The binder covers a largely helical surface of its target, a DNA-binding MarR family transcriptional regulator from Shewanella. Hydrophobic side chains from several helices line this surface, with charged and polar groups around them.

Target sequence: MQEKSGFIMVDILRMLSIAFQVHEKIADISLVQADVLKRADMTPGIRQVELAEQMRIQPAKLGRIVDQLAEMGLLERRKPTNDQRVNGLFVTSAASETLKIIGDVVDELWVPAWKNIDPQHVEIFRQVLLKIQHNLASHSDHPSIRRSTKPLLEG

Starting binder, a minibinder of 69 residues and three helices: SGFGFLFLFRRVVFEYLSAMVRERVGDDSEDLDELRRIFDRLDDGDADLDEAFDELEDLLRRVARKARR

The two are predicted to dock like this:
């Protein structure tokens, strides 16, 4: 039963990932880049360490994604007025249209997936996914969470 | 929102597959390293997604056979 669930989840992820990547309105932005951009939009000034922890990815990988988004003119590193020692991440004014397009595309991708599914079951599925993520995080060796008794990054 | 849902789902898939592979073949296996490399390629905008997903499915089939011994 667990093996079948793994293959089913991979098939769903494949269909959604390809549909996003080939969508006519998406121009040269990856799913992980869109995730970073969205999170920085929701929390202006977020530090890279905090963002890497939220996304459960290595800080070095996040650094590369931030550099790519900065080269695209969508994200920038600035010192917030309340903490001059550390840069925070801020979306640029150019990012507003990109974020709206990505949000609309992703919402559109889910429409056929929810066909004939009770909205209450969609919410239950989200809750189940959150519980699975929580259970696996407390069991797994997530580098940024499990080993954060010392700083992972030295300036 | 559909955006948050997509990223939650993607993250759960990675964590679930990682846990399954680790349980069957151990923490230091080449299969875990391959899984991480495949997911890193899915995040790379230049990657051929069909090829990366084919490799992922092949990896899962190999790991599943080891669990049946």

The effects described here are computed from the interfaces of predicted structures, and neither structures nor outcomes are measured. Each step makes one or more swaps in the template, the best design so far, and is compared with it.

Q: What does p.Phe3Gln do in the binder's first helix?

A: It gives a poorer predicted binder. Phe3 lies against target Ala34, Lys38 and Ile102. Glutamine keeps Lys38 and Ile102 and reaches Gly103 and Val106, but loses Ala34. A polar amide probably suits this mostly greasy patch less well than a ring.

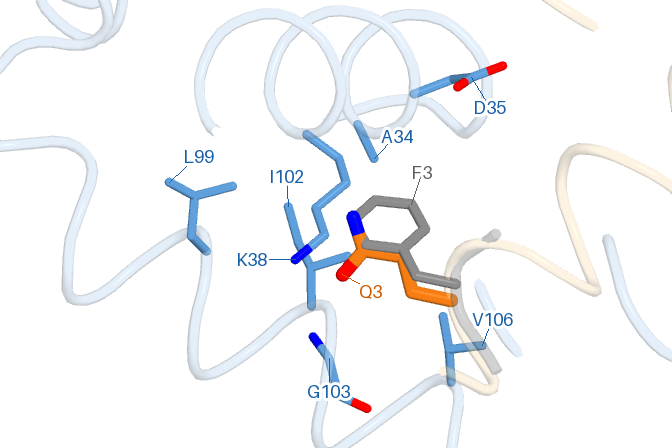
The p.Phe3Gln swap, old side chain gray and new orange, with target residues including Lys38, Ile102 and Val106 in blue. In every panel, a dashed line is a polar contact in that particular model; a bond that most other predictions lack is treated as absent in the text.

Q: How does p.Tyr16Phe fare, further along that helix?

A: The result is a comparable predicted binder. Removing the hydroxyl ends a hydrogen bond to the backbone of target Gln2, while the ring still meets Gly6 and Met9. That bond appears dispensable.

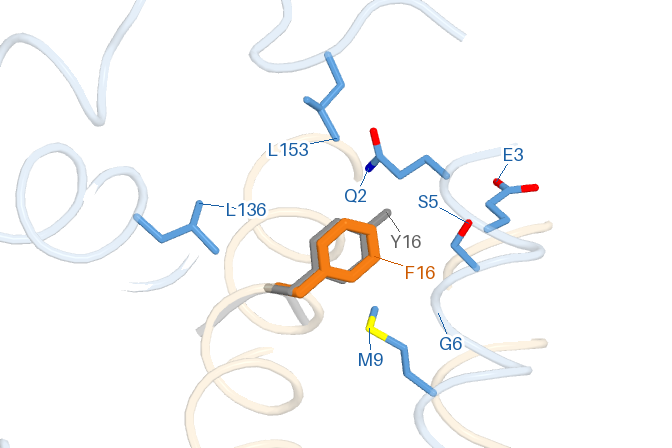
The p.Tyr16Phe swap near target Gln2, Gly6 and Met9.

Q: What comes of p.Phe7His, p.Glu15His and p.Arg68Gly together?

A: This design is neither a better nor a poorer predicted binder. His7 takes over the phenylalanine's contacts with target Leu31 and Asp35, and His15 stays against target Leu136. Binder position 68 has no lasting contact either way.

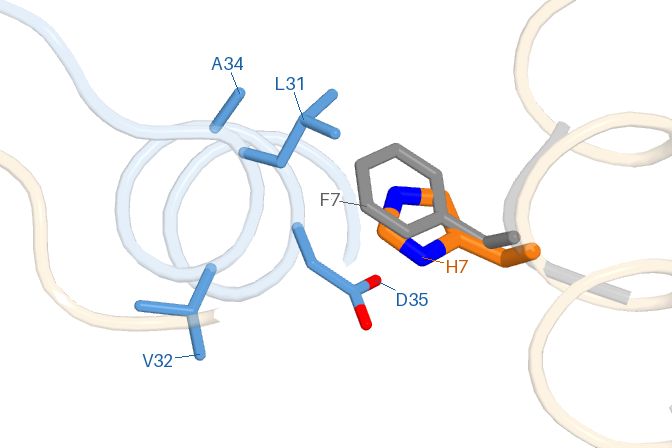
The p.Phe7His swap beside target Leu31 and Asp35.

Q: What about p.Phe9Ile, p.Phe39Asn and p.Leu49Phe, one in each helix?

A: They make a much poorer predicted binder. Phe9 nestles among target Met9, Ile12, Leu13, Phe125 and Leu129, whereas isoleucine meets only Trp110. Asn39 gives up target Leu13, and Phe49 adds target Leu31 to the leucine's contacts. Lost hydrophobic packing is a plausible cause, though no swap is isolated.

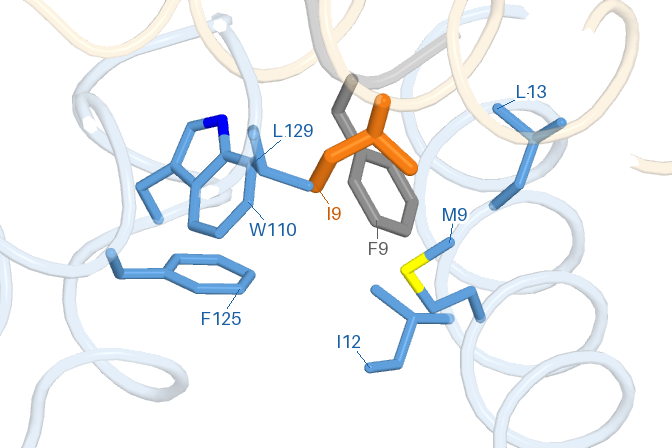
The p.Phe9Ile swap amid target Met9, Leu13, Trp110 and Phe125.

Q: How does p.Ala64Val play out in the third helix?

A: It leaves an equivalent predicted binder. Alanine only grazes target Glu3, and the larger valine rests against it. Extra hydrocarbon beside a charged residue seems to offer little.

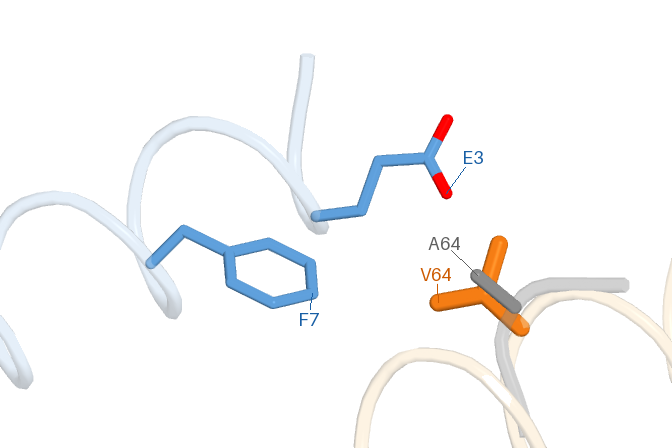
The p.Ala64Val swap near target Glu3 and Phe7.

Q: What follows from p.Gly4Tyr, p.Asp43Gln and p.Asp54Gly?

A: As a predicted binder, this one is level with the template. Tyr4 gains contact with target Arg126. In the second helix, Gln43 trades links to target Ser30, Val32 and Lys61 for contact with Ile57. Gly54 drops a salt bridge to target Arg14, which binder Asp50 and Glu57 still engage, perhaps cushioning the loss.

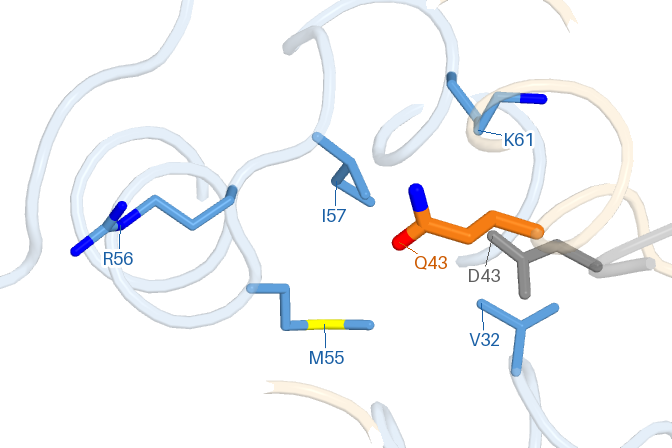
The p.Asp43Gln swap with target Val32, Ile57 and Lys61.

Q: What happens with p.Phe9Tyr?

A: The design is about as good a predicted binder as before. Tyrosine keeps the phenylalanine's hydrophobic neighbours and adds a hydrogen bond to the backbone of target Met9. The pocket apparently accepts a hydroxyl without rewarding it.

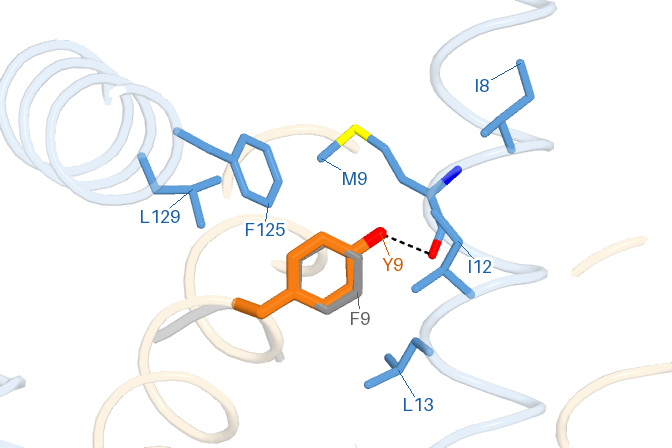
The p.Phe9Tyr swap among target Met9, Ile12, Phe125 and Leu129.

Q: Where do p.Phe3Asn, p.Phe7Leu and p.Asp40Ala lead?

A: A far poorer predicted binder results. Asn3 merely brushes target Lys38 and Val106, and Ala40 loses the salt bridge to target Lys61. Leu7 retains target Leu31 and Asp35, but binder Gly2 loses its backbone hydrogen bond to target Asp107. A polar residue at binder position 3 may again be costly, though the swaps cannot be separated.

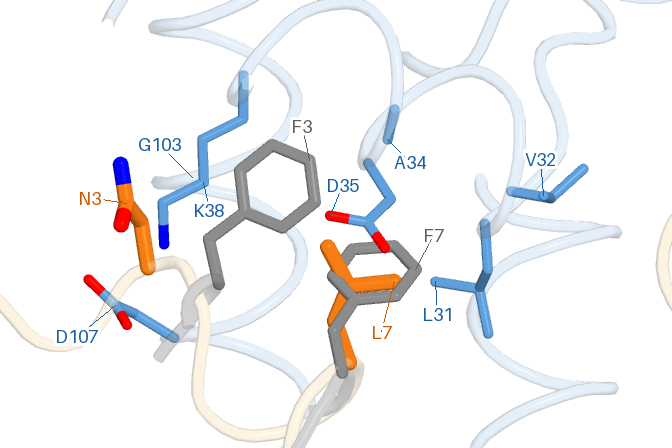
The p.Phe3Asn and p.Phe7Leu swaps near target Leu31, Asp35 and Lys38.

Q: What is the effect of p.Tyr16Phe, p.Asp43Gln and p.Gly45Asp?

A: Together they yield a better predicted binder, which becomes the template. Phe16 loses the hydrogen bond to target Gln2 but lies along Gln2, Ser5, Gly6 and Met9. Gln43 again shifts to target Ile57. Loop residue 45, formerly just skimming target Ser30, now hydrogen bonds to Gln68. Binder Asp44 also gains a salt bridge to target Lys61, and binder Arg10 one to target Asp35. Better polar pairing may explain the gain, but Asp45 is never tested alone.

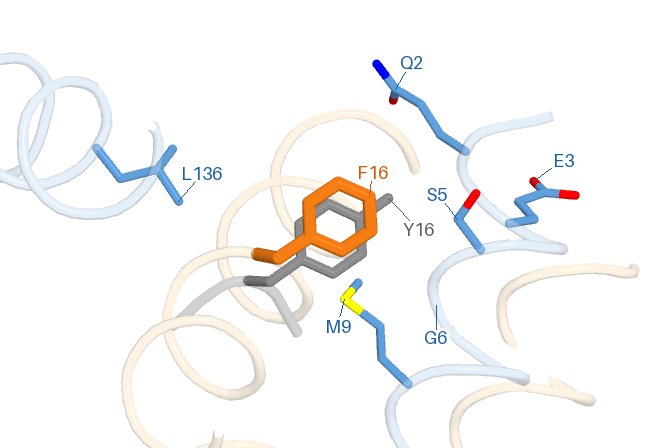
The p.Tyr16Phe swap alongside target Gln2, Ser5, Gly6 and Met9.

Q: How does the first helix take p.Leu8Phe?

A: This is a better predicted binder, and it is carried forward as the template. Both side chains touch target Leu129, Leu130, Gln133 and Leu153, so the broader ring presumably covers the same patch more fully. Binder Ser1 also gains a hydrogen bond to the backbone of target Gly155.

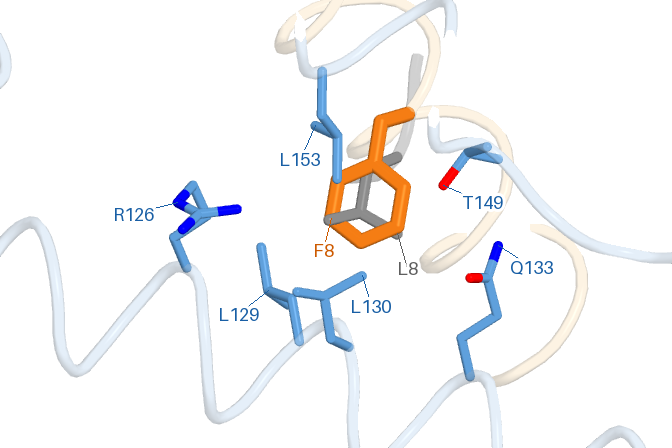
The p.Leu8Phe swap against target Leu129, Leu130, Gln133 and Leu153.

Q: What do p.Phe3Ile, p.Val13Thr and p.Glu15Asp bring?

A: They produce a similar predicted binder. Ile3 keeps target Lys38 and Ile102, exchanging Leu99 and Gly103 for Val106, so this patch seems able to accept a nonaromatic hydrophobe. Thr13, shaped like valine, retains target Met9 and Leu13. The shorter Asp15 keeps a salt bridge to target Arg56 but loses the one to Arg147.

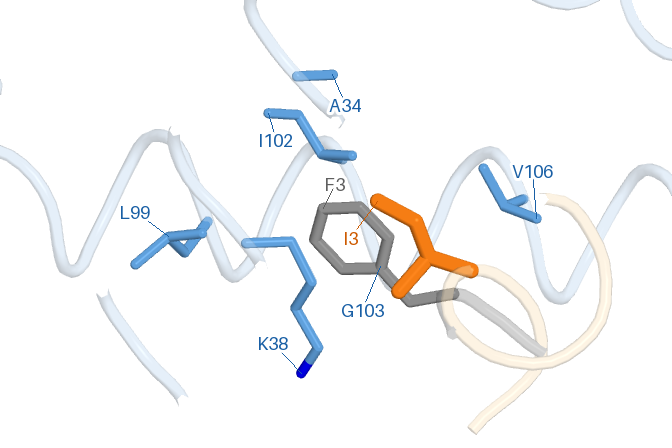
The p.Phe3Ile swap near target Lys38, Ile102 and Val106.

Q: And p.Glu15Asp with p.Arg36Tyr and p.Ala64Val?

A: The template and this variant are comparable predicted binders. Asp15 again holds target Arg56 and releases Arg147. Tyr36 just reaches target Pro143, where arginine had no stable partner, and Val64 meets target Glu3 and Phe7. The Arg147 bridge looks expendable.

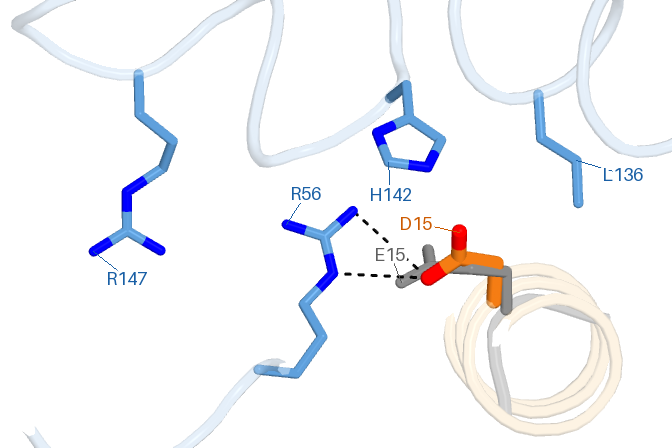
The p.Glu15Asp swap with target Arg56 and Arg147.

Q: What results from p.Phe16Tyr, p.Arg61Gly and p.Ala64Val?

A: The outcome is an essentially unchanged predicted binder. Tyr16 restores the hydrogen bond to the backbone of target Gln2. Gly61 gives up most of the arginine's contact with target Phe7, while Val64 gains contact there, possibly compensating.

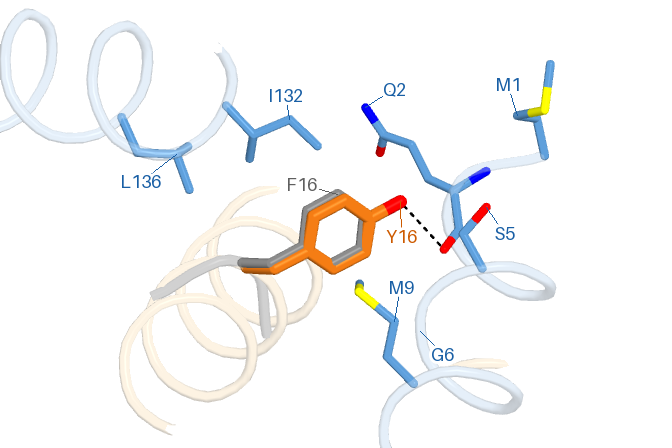
The p.Phe16Tyr swap beside target Gln2, Ser5 and Met9.

Q: What do p.Gly2Phe, p.Phe3Leu and p.Gly4Tyr do at the start of the first helix?

A: They add up to a poorer predicted binder. Phe2 touches target Asp107 but lacks the glycine's backbone hydrogen bond to it. Leu3 keeps only target Lys38, losing Leu99, Ile102 and Gly103, while Tyr4 settles against target Lys38 and Met42. Added bulk may unseat this end of the helix, although no one swap can be blamed.

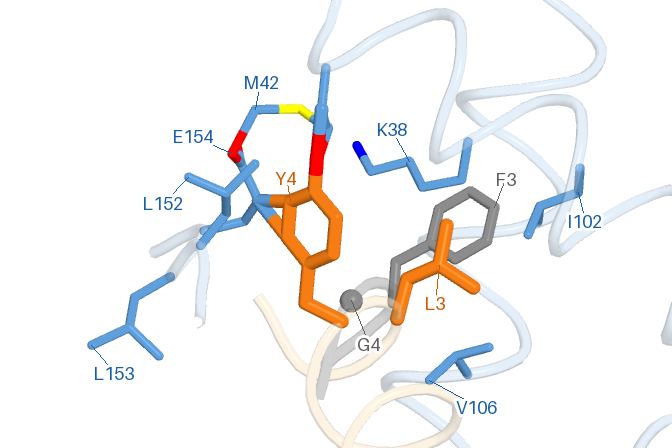
The p.Phe3Leu and p.Gly4Tyr swaps near target Lys38, Met42 and Ile102.

Q: How do p.Phe3Met, p.Glu15Gln and p.Asp44Asn compare with the template?

A: They give an equally good predicted binder, or nearly so. Flexible Met3 keeps target Lys38 and Ile102 and adds Ala34 and Val106. Gln15 loses the salt bridges to target Arg56 and Arg147, and Asn44 replaces the bridge to target Lys61 with a hydrogen bond. Neither charge appears essential here.

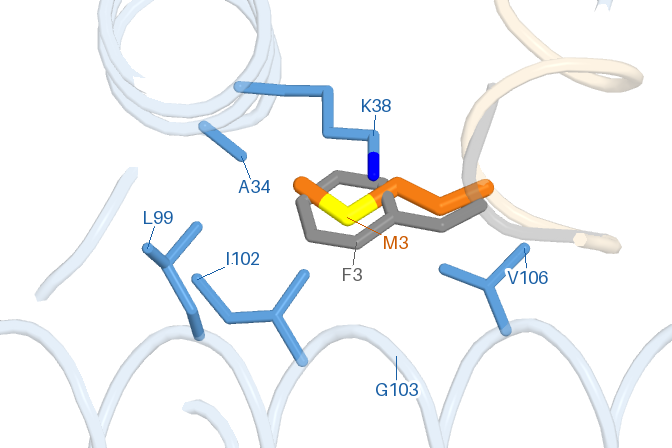
The p.Phe3Met swap among target Ala34, Lys38, Ile102 and Val106.

Q: What does p.Phe14Lys change?

A: It makes the design a poorer predicted binder. Phe14 has only glancing contact with target Leu13 and lysine has no persistent partner, so direct contacts do not explain this. The ring might support the binder's own fold.

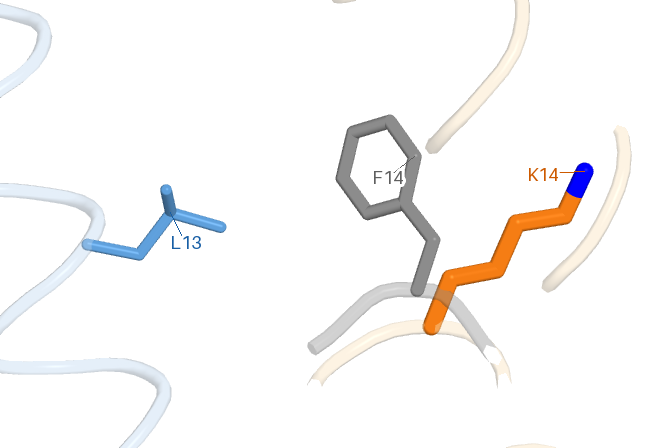
The p.Phe14Lys swap near target Leu13.

Q: What happens under p.Gly4Glu, p.Phe8His and p.Arg11Asp?

A: The combination is a poorer predicted binder. Glu4 reaches target Met42. His8 hydrogen bonds to target Gln133 but loses Leu129 and Leu153. Asp11 forms a salt bridge with target Arg39, giving up the arginine's contact with Arg56 and its hydrogen bond to the Met55 backbone. The new polar links may not repay the lost packing, though individual effects are unknown.

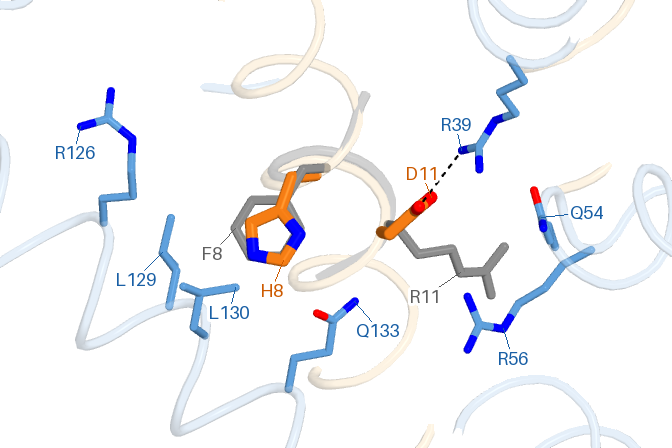
The p.Phe8His and p.Arg11Asp swaps with target Arg39, Arg56, Leu129 and Gln133.

Q: How does p.Phe5Tyr turn out?

A: A poorer predicted binder emerges. Phe5 sits among target Trp110, Trp114, Phe125, Arg126 and Leu129. Tyrosine gains Leu153 but loses Phe125 and Leu129, and makes no hydrogen bond to the target. An unpaired hydroxyl probably fits badly in this aromatic pocket.

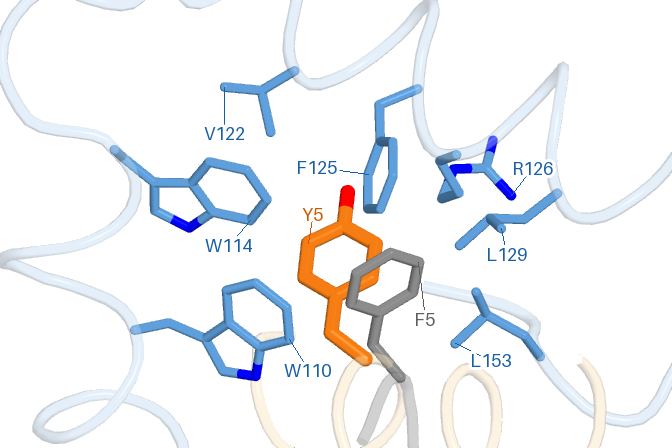
The p.Phe5Tyr swap amid target Trp110, Trp114, Phe125 and Leu129.

Q: What about p.Phe7Tyr?

A: This variant is a poorer predicted binder. Tyrosine hydrogen bonds to target Arg39 and stays beside Asp35, but leaves Leu31 and Ala34. Histidine and leucine here both kept Leu31, so losing that contact may be the cost.

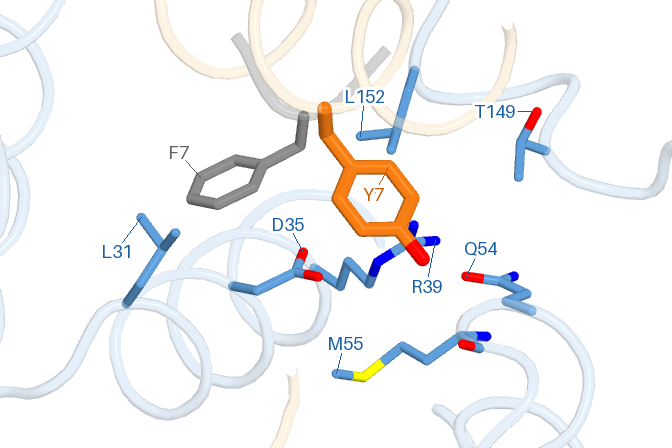
The p.Phe7Tyr swap near target Leu31, Asp35 and Arg39.

The best design overall comes from step 10 and carries p.Leu8Phe, p.Tyr16Phe, p.Asp43Gln and p.Gly45Asp. It is a better predicted binder than the start, with a confidently modelled interface.

Final sequence: SGFGFLFFFRRVVFEFLSAMVRERVGDDSEDLDELRRIFDRLQDDDADLDEAFDELEDLLRRVARKARR

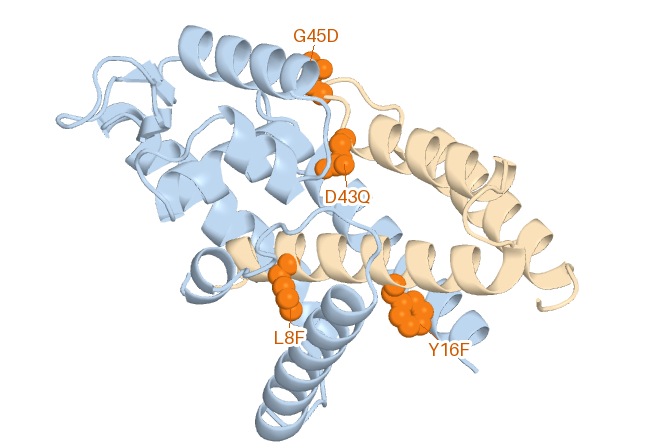
The whole final complex, target pale blue and binder pale orange, with side chains that differ from the start as orange spheres.

The predictions favor a hydrophobic first helix. They prefer phenylalanine at binder position 5, by the target's tryptophans, at 7, beside target Leu31, and at 8, over target Leu129 and Leu130. Phenylalanine also beats lysine at binder position 14. Binder positions 9 and 16 accept phenylalanine or tyrosine, while position 3 seems to need a hydrophobe that reaches target Ile102.

Around this core, the favored design has Gly2 bonded to target Asp107 and acidic side chains facing target Arg14, Lys61 and Gln68, although some individual charges appear dispensable. The predictions argue against polar amides at binder position 3, tyrosine at 5 or 7, and trading hydrophobic packing for a new hydrogen bond.